# Fitting a minibinder to a NADAR family protein

The surface we are looking at today was a patch of helices and loops on a NADAR family protein from a Myxococcales bacterium. It offered a binder nonpolar side chains and a pair of prolines, bordered by a glutamate and several arginines.

Here is the target: MTLEPEGPLFTEEVVLMFHSRSADSPPGHGAGEQIPAALEPAYAPLATIPHWRRLLSNFADAPFALDGLRWRSVEHCFQATKFRGVDPAYYRSFALDSGSELSQVLGPPVKSAGGRRARPLDGAARAAWEQLKHDVAERAIEAKFTAHALHRQALLATRLAKLTHKPARARHVIVELGLMRVRARLRAAER

And here is the 65-residue starting binder: MSLFDIFNVTDKEKKLLKELYKEYEKNGKLSKESKKKVKSTPDPDIFYMMLEAHLDKKGIEFKEE

The predicted pose of the binder on its target:
Amino acid sequence: MTLEPEGPLFTEEVVLMFHSRSADSPPGHGAGEQIPAALEPAYAPLATIPHWRRLLSNFADAPFALDGLRWRSVEHCFQATKFRGVDPAYYRSFALDSGSELSQVLGPPVKSAGGRRARPLDGAARAAWEQLKHDVAERAIEAKFTAHALHRQALLATRLAKLTHKPARARHVIVELGLMRVRARLRAAER
Amino acid sequence: MSLFDIFNVTDKEKKLLKELYKEYEKNGKLSKESKKKVKSTPDPDIFYMMLEAHLDKKGIEFKEE
């Protein structure tokens, strides 16, 4: 039997925003957030989780297994997978299994290690990656939240809030559709 | 393979990075002069990224901006 999410993926009424270094302000009080007053009690459980916004980030230190390797963060798995077919040794260097310095660092260095300065993708490989990247991210996100009860508790406590992310240098907010799809599946699986 | 190798860090960049590491470890921040030096390089972002990685290994929180 396949568990399918029912109802909307998110509501526009409640907006939460996170990044890897978010302050631990009350839910709804962070930059770019909103919780209507009538709905604030529903989010009180989220406030009991220290730095819950950081737990949602792909940069979070939340090791998990996927594709036969162990990854310290979603970002490691995401960036590594760009190279799985074209540079398998570099792909594996992102994994904890390698013992490499790259596998041990967190945050921006991991993202940059998948970028043009470190290892450019040729046109065909880049095009292939653009077709796969959302599915790769979503699989890694699901593995992370499946493996870590505290992180999963934080994600589920966001209920149906619209989850957003604003990278430090970006001008635009990113709507985290993949994260919210994972939220829906994990909620369904919990009973 | 080191992060310097992964990012093809040049000798000039490495020299500046080592200065930034010492400054931040001593003062908990970068001076305006150091930030201006970084801004004038061809790739300012690599310095902040490498600095954060270095500080993480040392257990020092990076608080720039």

None of these binders was made or assayed, so every structure and binding effect you will hear about is a prediction.

The binder's first helix lay along the target's Glu101, Leu102 and Ala113, its fourth helix met Pro108, Pro109 and Ser112, and its Glu13 and Asp43 paired with the target's Arg117. A script chose the substitutions, and each variant was built on and compared with the best design so far, which I will call the baseline.

## 1. Leu3→Phe and Glu13→Asp

With Leu3→Phe and Glu13→Asp made, binding was predicted to be far poorer. In the first helix, Leu3 had rested against the target's Glu101 and Leu102, while Glu13, in the second, had formed a salt bridge with Arg117. The variant had no reliable placement on the target. A bulky ring might not fit, or a shorter acid might not reach, but we could not tell which.

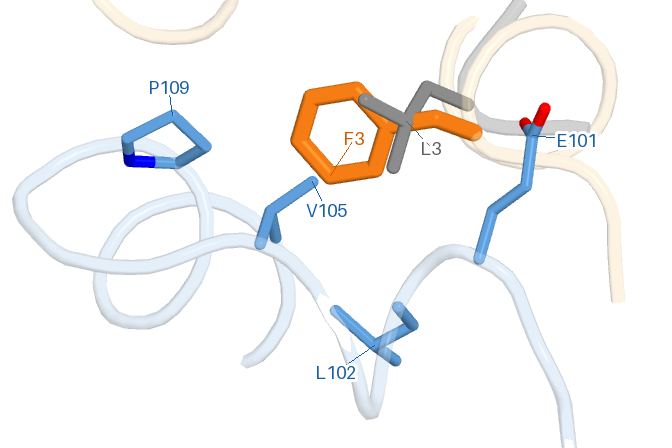
Leu3→Phe near the target's Glu101, Leu102, Val105 and Pro109, with the old side chain gray, the new one orange and target residues blue. Throughout, dashed lines are the polar contacts of just the one model drawn; some don't hold up in repeat predictions, and the text doesn't count them.

## 2. Leu3→Ile

Leu3→Ile seemed, in the model, to diminish affinity. Isoleucine kept the backbone hydrogen bond and packing with the target's Glu101, but touched Val105 in place of Leu102. Elsewhere, the binder's Ile6 left Tyr90 and its Lys57 lost a salt bridge to Glu101. Isoleucine branches closer to the backbone than leucine does, so I suspect shape mattered here.

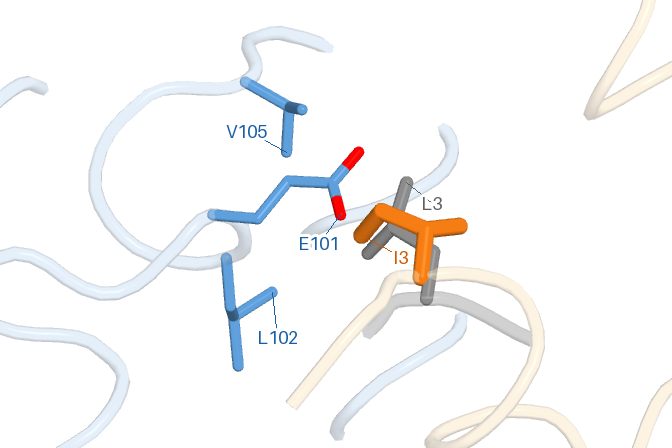
Leu3→Ile beside the target's Glu101, Leu102 and Val105.

## 3. Met1→Tyr and Lys63→Trp

The affinity of the Met1→Tyr, Lys63→Trp variant was estimated to be lower than the baseline's. At the binder's N-terminus, methionine had only grazed the target's Glu101, whereas tyrosine settled against Tyr90 and Ser93. Position 63, in the tail, made no lasting contact either way. These contacts did not explain the decline.

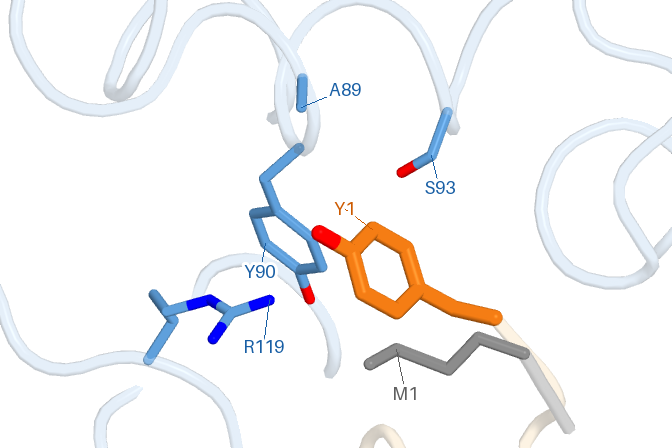
Met1→Tyr with the target's Ala89, Tyr90, Ser93 and Arg119.

## 4. Lys63→Ser

Once Lys63→Ser was made, the predicted interaction stayed about as it was, and the baseline was kept. Neither side chain engaged the target steadily. The binder's Ile6 again slipped off the target's Tyr90, suggesting that this contact counted for little.

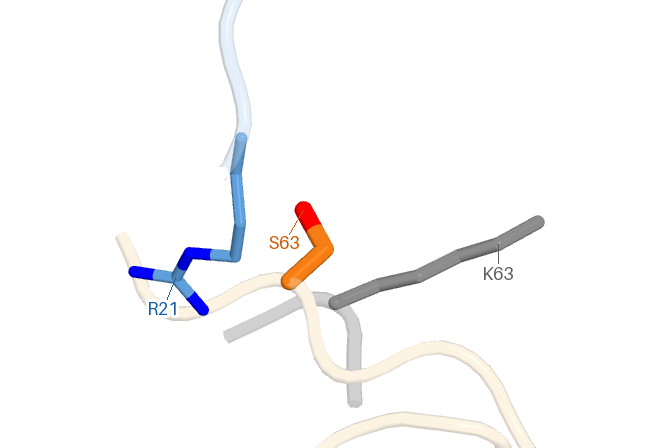
Lys63→Ser with the target's Arg21.

## 5. Ile6→Val

The modelled grip of the Ile6→Val variant tightened, and it became the baseline. One carbon smaller, valine still sat against the target's Leu102 and Ala113 but gave up Tyr90. The binder's Met1 took over that tyrosine, and Leu3 added Val105. Perhaps trimming the side chain let the first helix settle more comfortably.

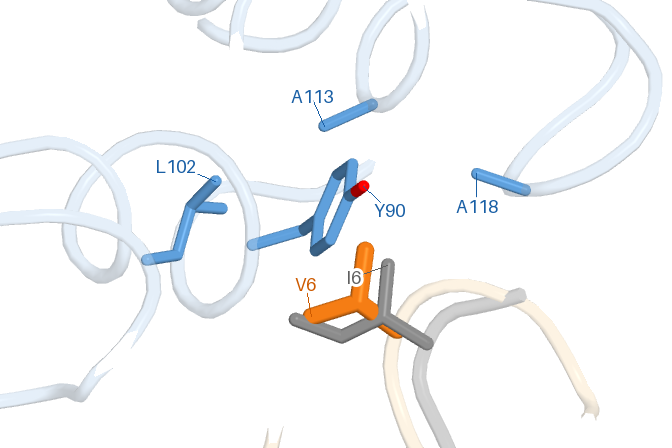
Ile6→Val among the target's Tyr90, Leu102, Ala113 and Ala118.

## 6. Met49→His

Against the target, the Met49→His variant was predicted to perform worse than the baseline. From the fourth helix, methionine had lain across the target's Pro108, Pro109 and Ser112. Histidine kept the prolines and traded the packing on Ser112 for a hydrogen bond, while the binder's Ala53 picked up Val105. A rigid polar ring probably suited this spot less than a flexible nonpolar chain.

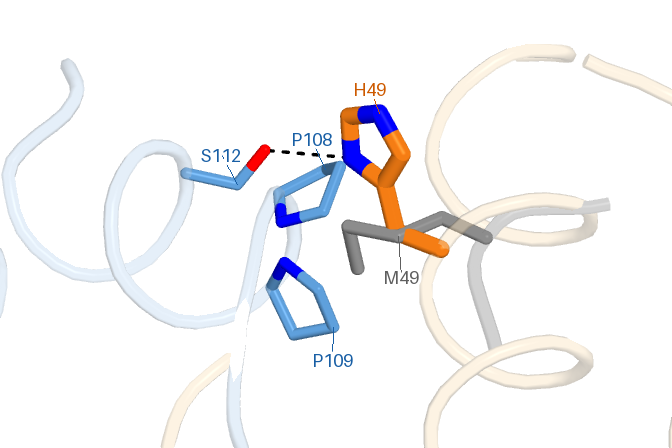
Met49→His against the target's Pro108, Pro109 and Ser112.

## 7. Leu3→His and Asp43→Gln

With Leu3→His and Asp43→Gln in place, binding was expected to be much poorer. Leu3 had been nestled against the target's Glu101, Leu102 and Val105, and Asp43, in a loop, had formed a salt bridge with Arg117. No dependable bound arrangement emerged. Either the polar ring in a greasy site or the missing charge could have contributed.

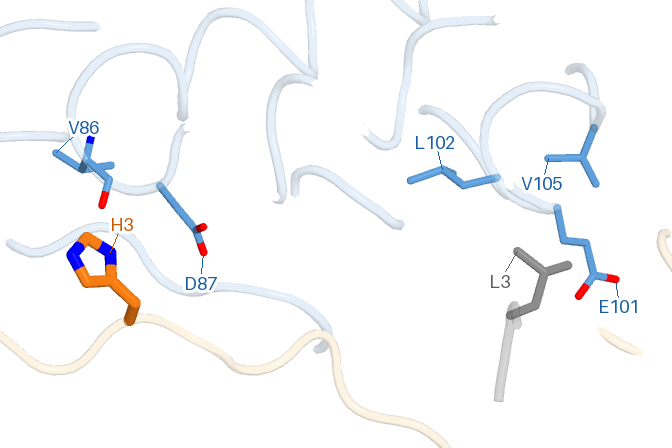
Leu3→His, with the variant laid onto the earlier design's pose, near the target's Glu101, Leu102 and Val105.

## 8. Ile46→Phe

Ile46→Phe seemed to enhance predicted affinity, and it was carried forward. Both side chains, in the fourth helix, leaned on the target's Arg117, but an aromatic face can give arginine a broad, favorable surface, which may explain the gain. The binder's Phe7 now packed on Arg117 too, and Met1 gained a backbone hydrogen bond with Leu102. Notice that Asp43 lost its salt bridge, so that pairing appeared dispensable here.

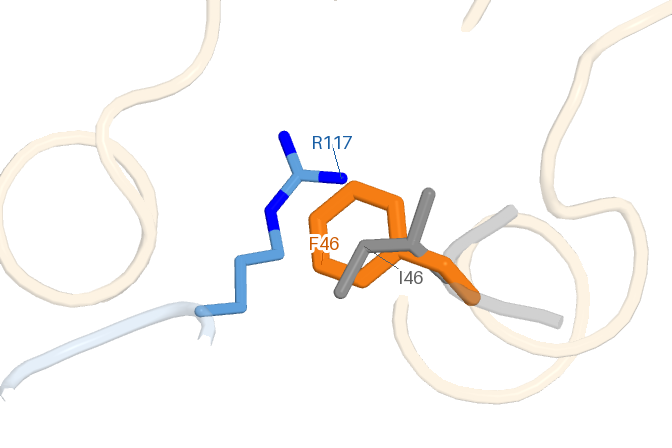
Ile46→Phe beside the target's Arg117.

## 9. Met49→Ala

The Met49→Ala variant's affinity was estimated to be far below the baseline's. Alanine still touched the target's two prolines but no longer reached Ser112. The binder's Glu52 and Ala53 picked up proline contacts, while Met1 and Asn8 lost hydrogen bonds to the backbone of the target's Leu102 and Arg117. Taken with the histidine result, this suggested that the site needed both length and nonpolar character.

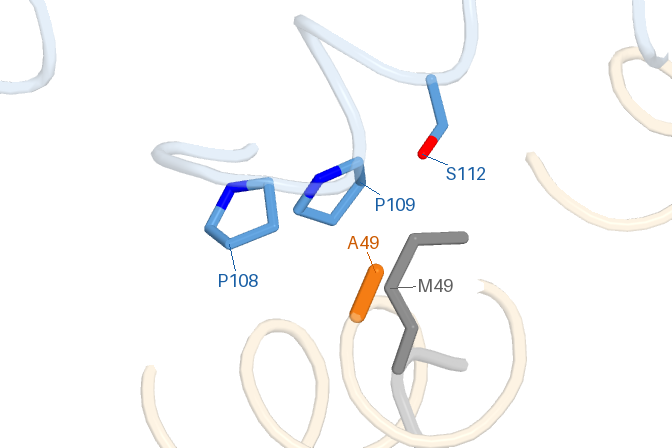
Met49→Ala with the target's Pro108, Pro109 and Ser112.

## 10. Ser2→Arg and Phe46→Leu

Once Ser2→Arg and Phe46→Leu were made, the computed interaction was undermined. Position 2 merely brushed the target's Glu101, even with a positive charge. Leu46 hardly reached Arg117, and the binder's Phe7 stopped packing on that arginine, although Asp43 recovered its salt bridge. Losing the ring was a plausible cause, but the two substitutions could not be separated.

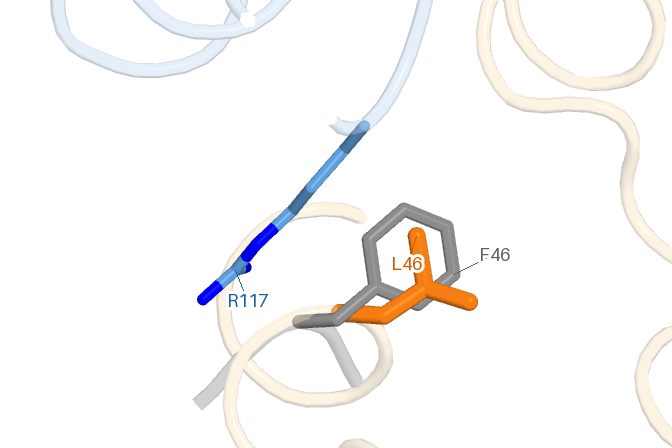
Phe46→Leu beside the target's Arg117.

## 11. Ser2→Ile

The predicted grip of the Ser2→Ile variant loosened. Where serine had made only glancing contact, isoleucine packed on the target's Glu101 and hydrogen-bonded to it through the backbone. Next door, however, the binder's Met1 lost Tyr90 and its backbone bonds with Glu101 and Leu102. Serine often caps the start of a helix, and it may have helped hold this end in position.

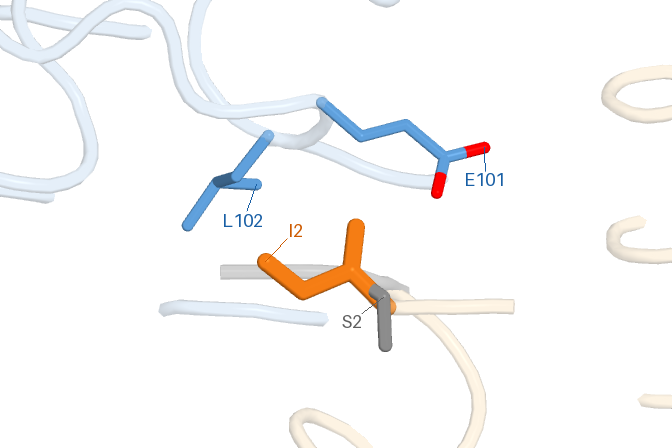
Ser2→Ile near the target's Glu101 and Leu102.

## 12. Ser34→Thr

In the predictions, the Ser34→Thr variant performed on par with the baseline, which stayed in place. This third-helix position had no steady contact with the target before or after, so the extra methyl group presumably had little to act on.

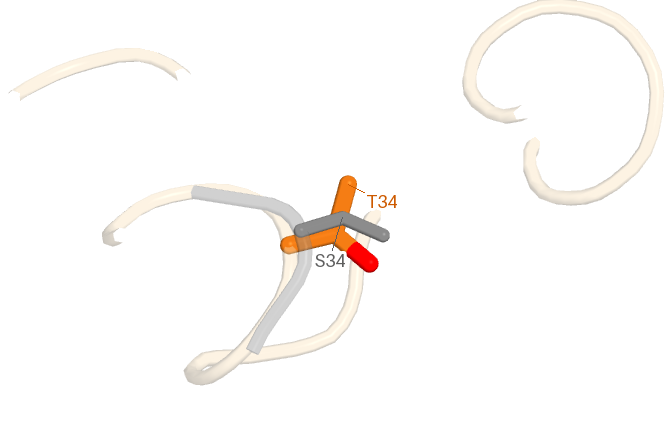
Ser34→Thr, with no target residue close enough to be drawn.

## 13. Phe7→Trp and Phe46→Leu

With both Phe7→Trp and Phe46→Leu, binding was likely to be far poorer, according to the model. Phe7 had fitted among the target's Pro109, Ser112, Ala113, Arg117 and Ala118. Tryptophan lost Ala118 but kept the rest and added a hydrogen bond to the backbone of Ser112. This time Leu46 did pack on Arg117, and Asp43 regained its salt bridge, while Met1 lost its bond to Leu102. The larger ring may have fitted badly, though the contacts hardly explained so large a drop, and neither substitution was isolated.

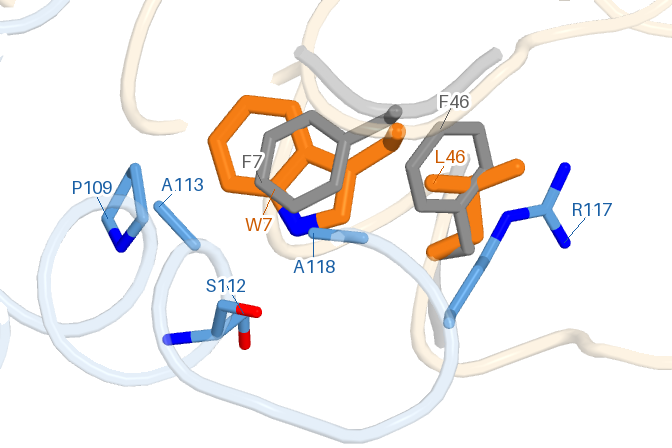
Phe7→Trp and Phe46→Leu with the target's Pro109, Ser112, Ala113, Arg117 and Ala118.

## 14. Leu3→Val and Glu52→Met

Leu3→Val with Glu52→Met seemed to diminish computed affinity sharply. Like isoleucine earlier, valine held the target's Glu101 and Val105 but missed Leu102. In the fourth helix, methionine gave up Glu52's salt bridge with the target's Arg21 and found no steady partner. Either loss could have mattered.

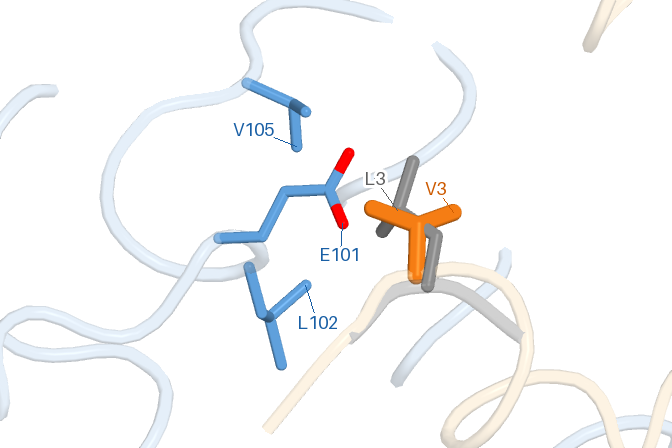
Leu3→Val beside the target's Glu101, Leu102 and Val105.

## 15. Asp56→Gln and Lys57→Leu

The affinity of the Asp56→Gln, Lys57→Leu variant was estimated to be higher than the baseline's, and both substitutions were kept. Asp56, in the fourth helix, had made no steady contact; the longer glutamine lay on the target's Val105 and hydrogen-bonded to the backbone of Leu106. Leucine exchanged Lys57's salt bridge with Glu101 for packing on Glu101 and Val105.

Elsewhere, the binder's Val6 reached Tyr90 and Ala53 reached Pro109, while Leu3 left Val105 and Met1 lost its bond to Leu102. Covering Val105 may have been worth more than an exposed ion pair, but the credit belonged to the two substitutions together.

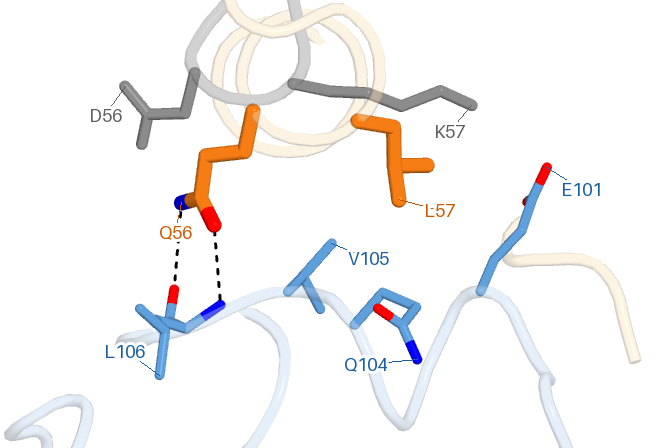
Asp56→Gln and Lys57→Leu with the target's Glu101, Gln104, Val105 and Leu106.

## 16. Phe7→Val and Glu13→Val

Once Phe7→Val and Glu13→Val were made, the predicted interaction was severely undermined. Of the phenylalanine's contacts, Val7 retained only the target's Ala118, and Val13 could form no salt bridge with Arg117. The binder's Met1, Leu3 and Val6 also lost packing, and new contacts, including a backbone bond from Val6 to the target's Arg119, did not compensate. An underfilled site and a lost charge were both reasonable suspects.

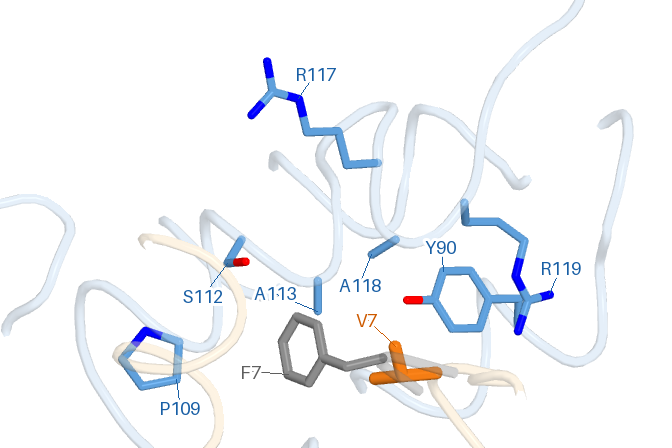
Phe7→Val among the target's Pro109, Ser112, Ala113, Arg117 and Ala118.

## 17. Met1→Ser and Leu3→Ser

The modelled grip of the Met1→Ser, Leu3→Ser variant loosened. Ser1 lost methionine's hold on the target's Tyr90 and Glu101, and Ser3 left Leu102 and only skimmed Glu101. The binder's Phe4 moved onto Leu102, Val105 and Pro109, while Val6 left Tyr90 and Phe7 left Pro109 and Ala113. The first helix apparently shifted to cover the vacated nonpolar surface, making up only part of the loss.

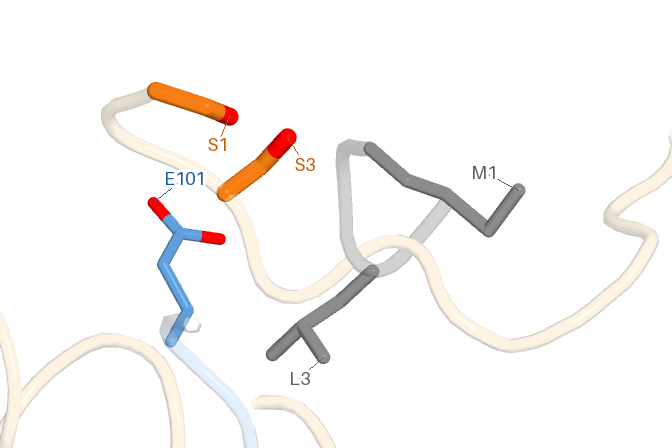
Met1→Ser and Leu3→Ser near the target's Glu101, with the old binder laid onto the new pose.

## What this target wanted from a binder

The best design came from variant 15 and carried Ile6→Val, Ile46→Phe, Asp56→Gln and Lys57→Leu. It was predicted to bind far better than the starting binder, with a confidently modelled interface.

Its sequence was: MSLFDVFNVTDKEKKLLKELYKEYEKNGKLSKESKKKVKSTPDPDFFYMMLEAHLQLKGIEFKEE

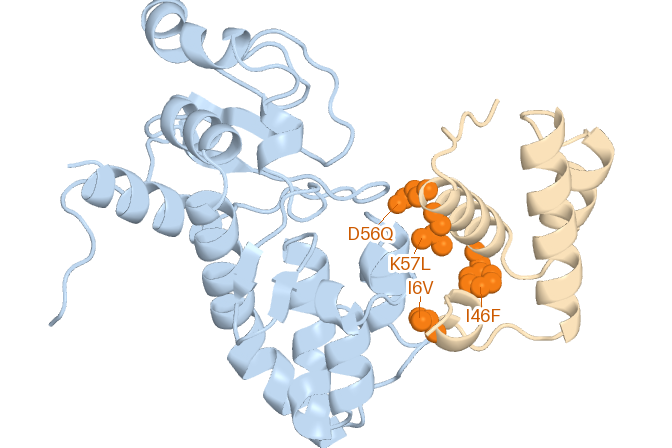
The whole final complex, with the target pale blue, the binder pale orange and the side chains that differ from the start as orange spheres.

Along the binder's first helix, the predictions favored nonpolar residues of particular sizes: leucine at 3 against the target's Leu102, valine at 6 against Leu102 and Ala113, and phenylalanine at 7 between Pro109 and Ala118. Just before them, Met1 reached Tyr90, with a small serine at 2.

Along the fourth helix, they favored an aromatic ring at 46 on the target's Arg117, a long, flexible methionine at 49 across the prolines and Ser112, and Gln56 with Leu57 around Val105. The binder's Glu13 and Glu52 kept their salt bridges to Arg117 and Arg21, although neither was tested alone.

The predictions argued against branching near the backbone at positions 2 and 3, and against a short or polar residue at 49. Less directly, since those substitutions came in pairs, they discouraged rings at 3 and resizing Phe7. On this surface, an added hydrogen bond or salt bridge was no guarantee of improvement, and the predictions generally favored side chains that fitted well.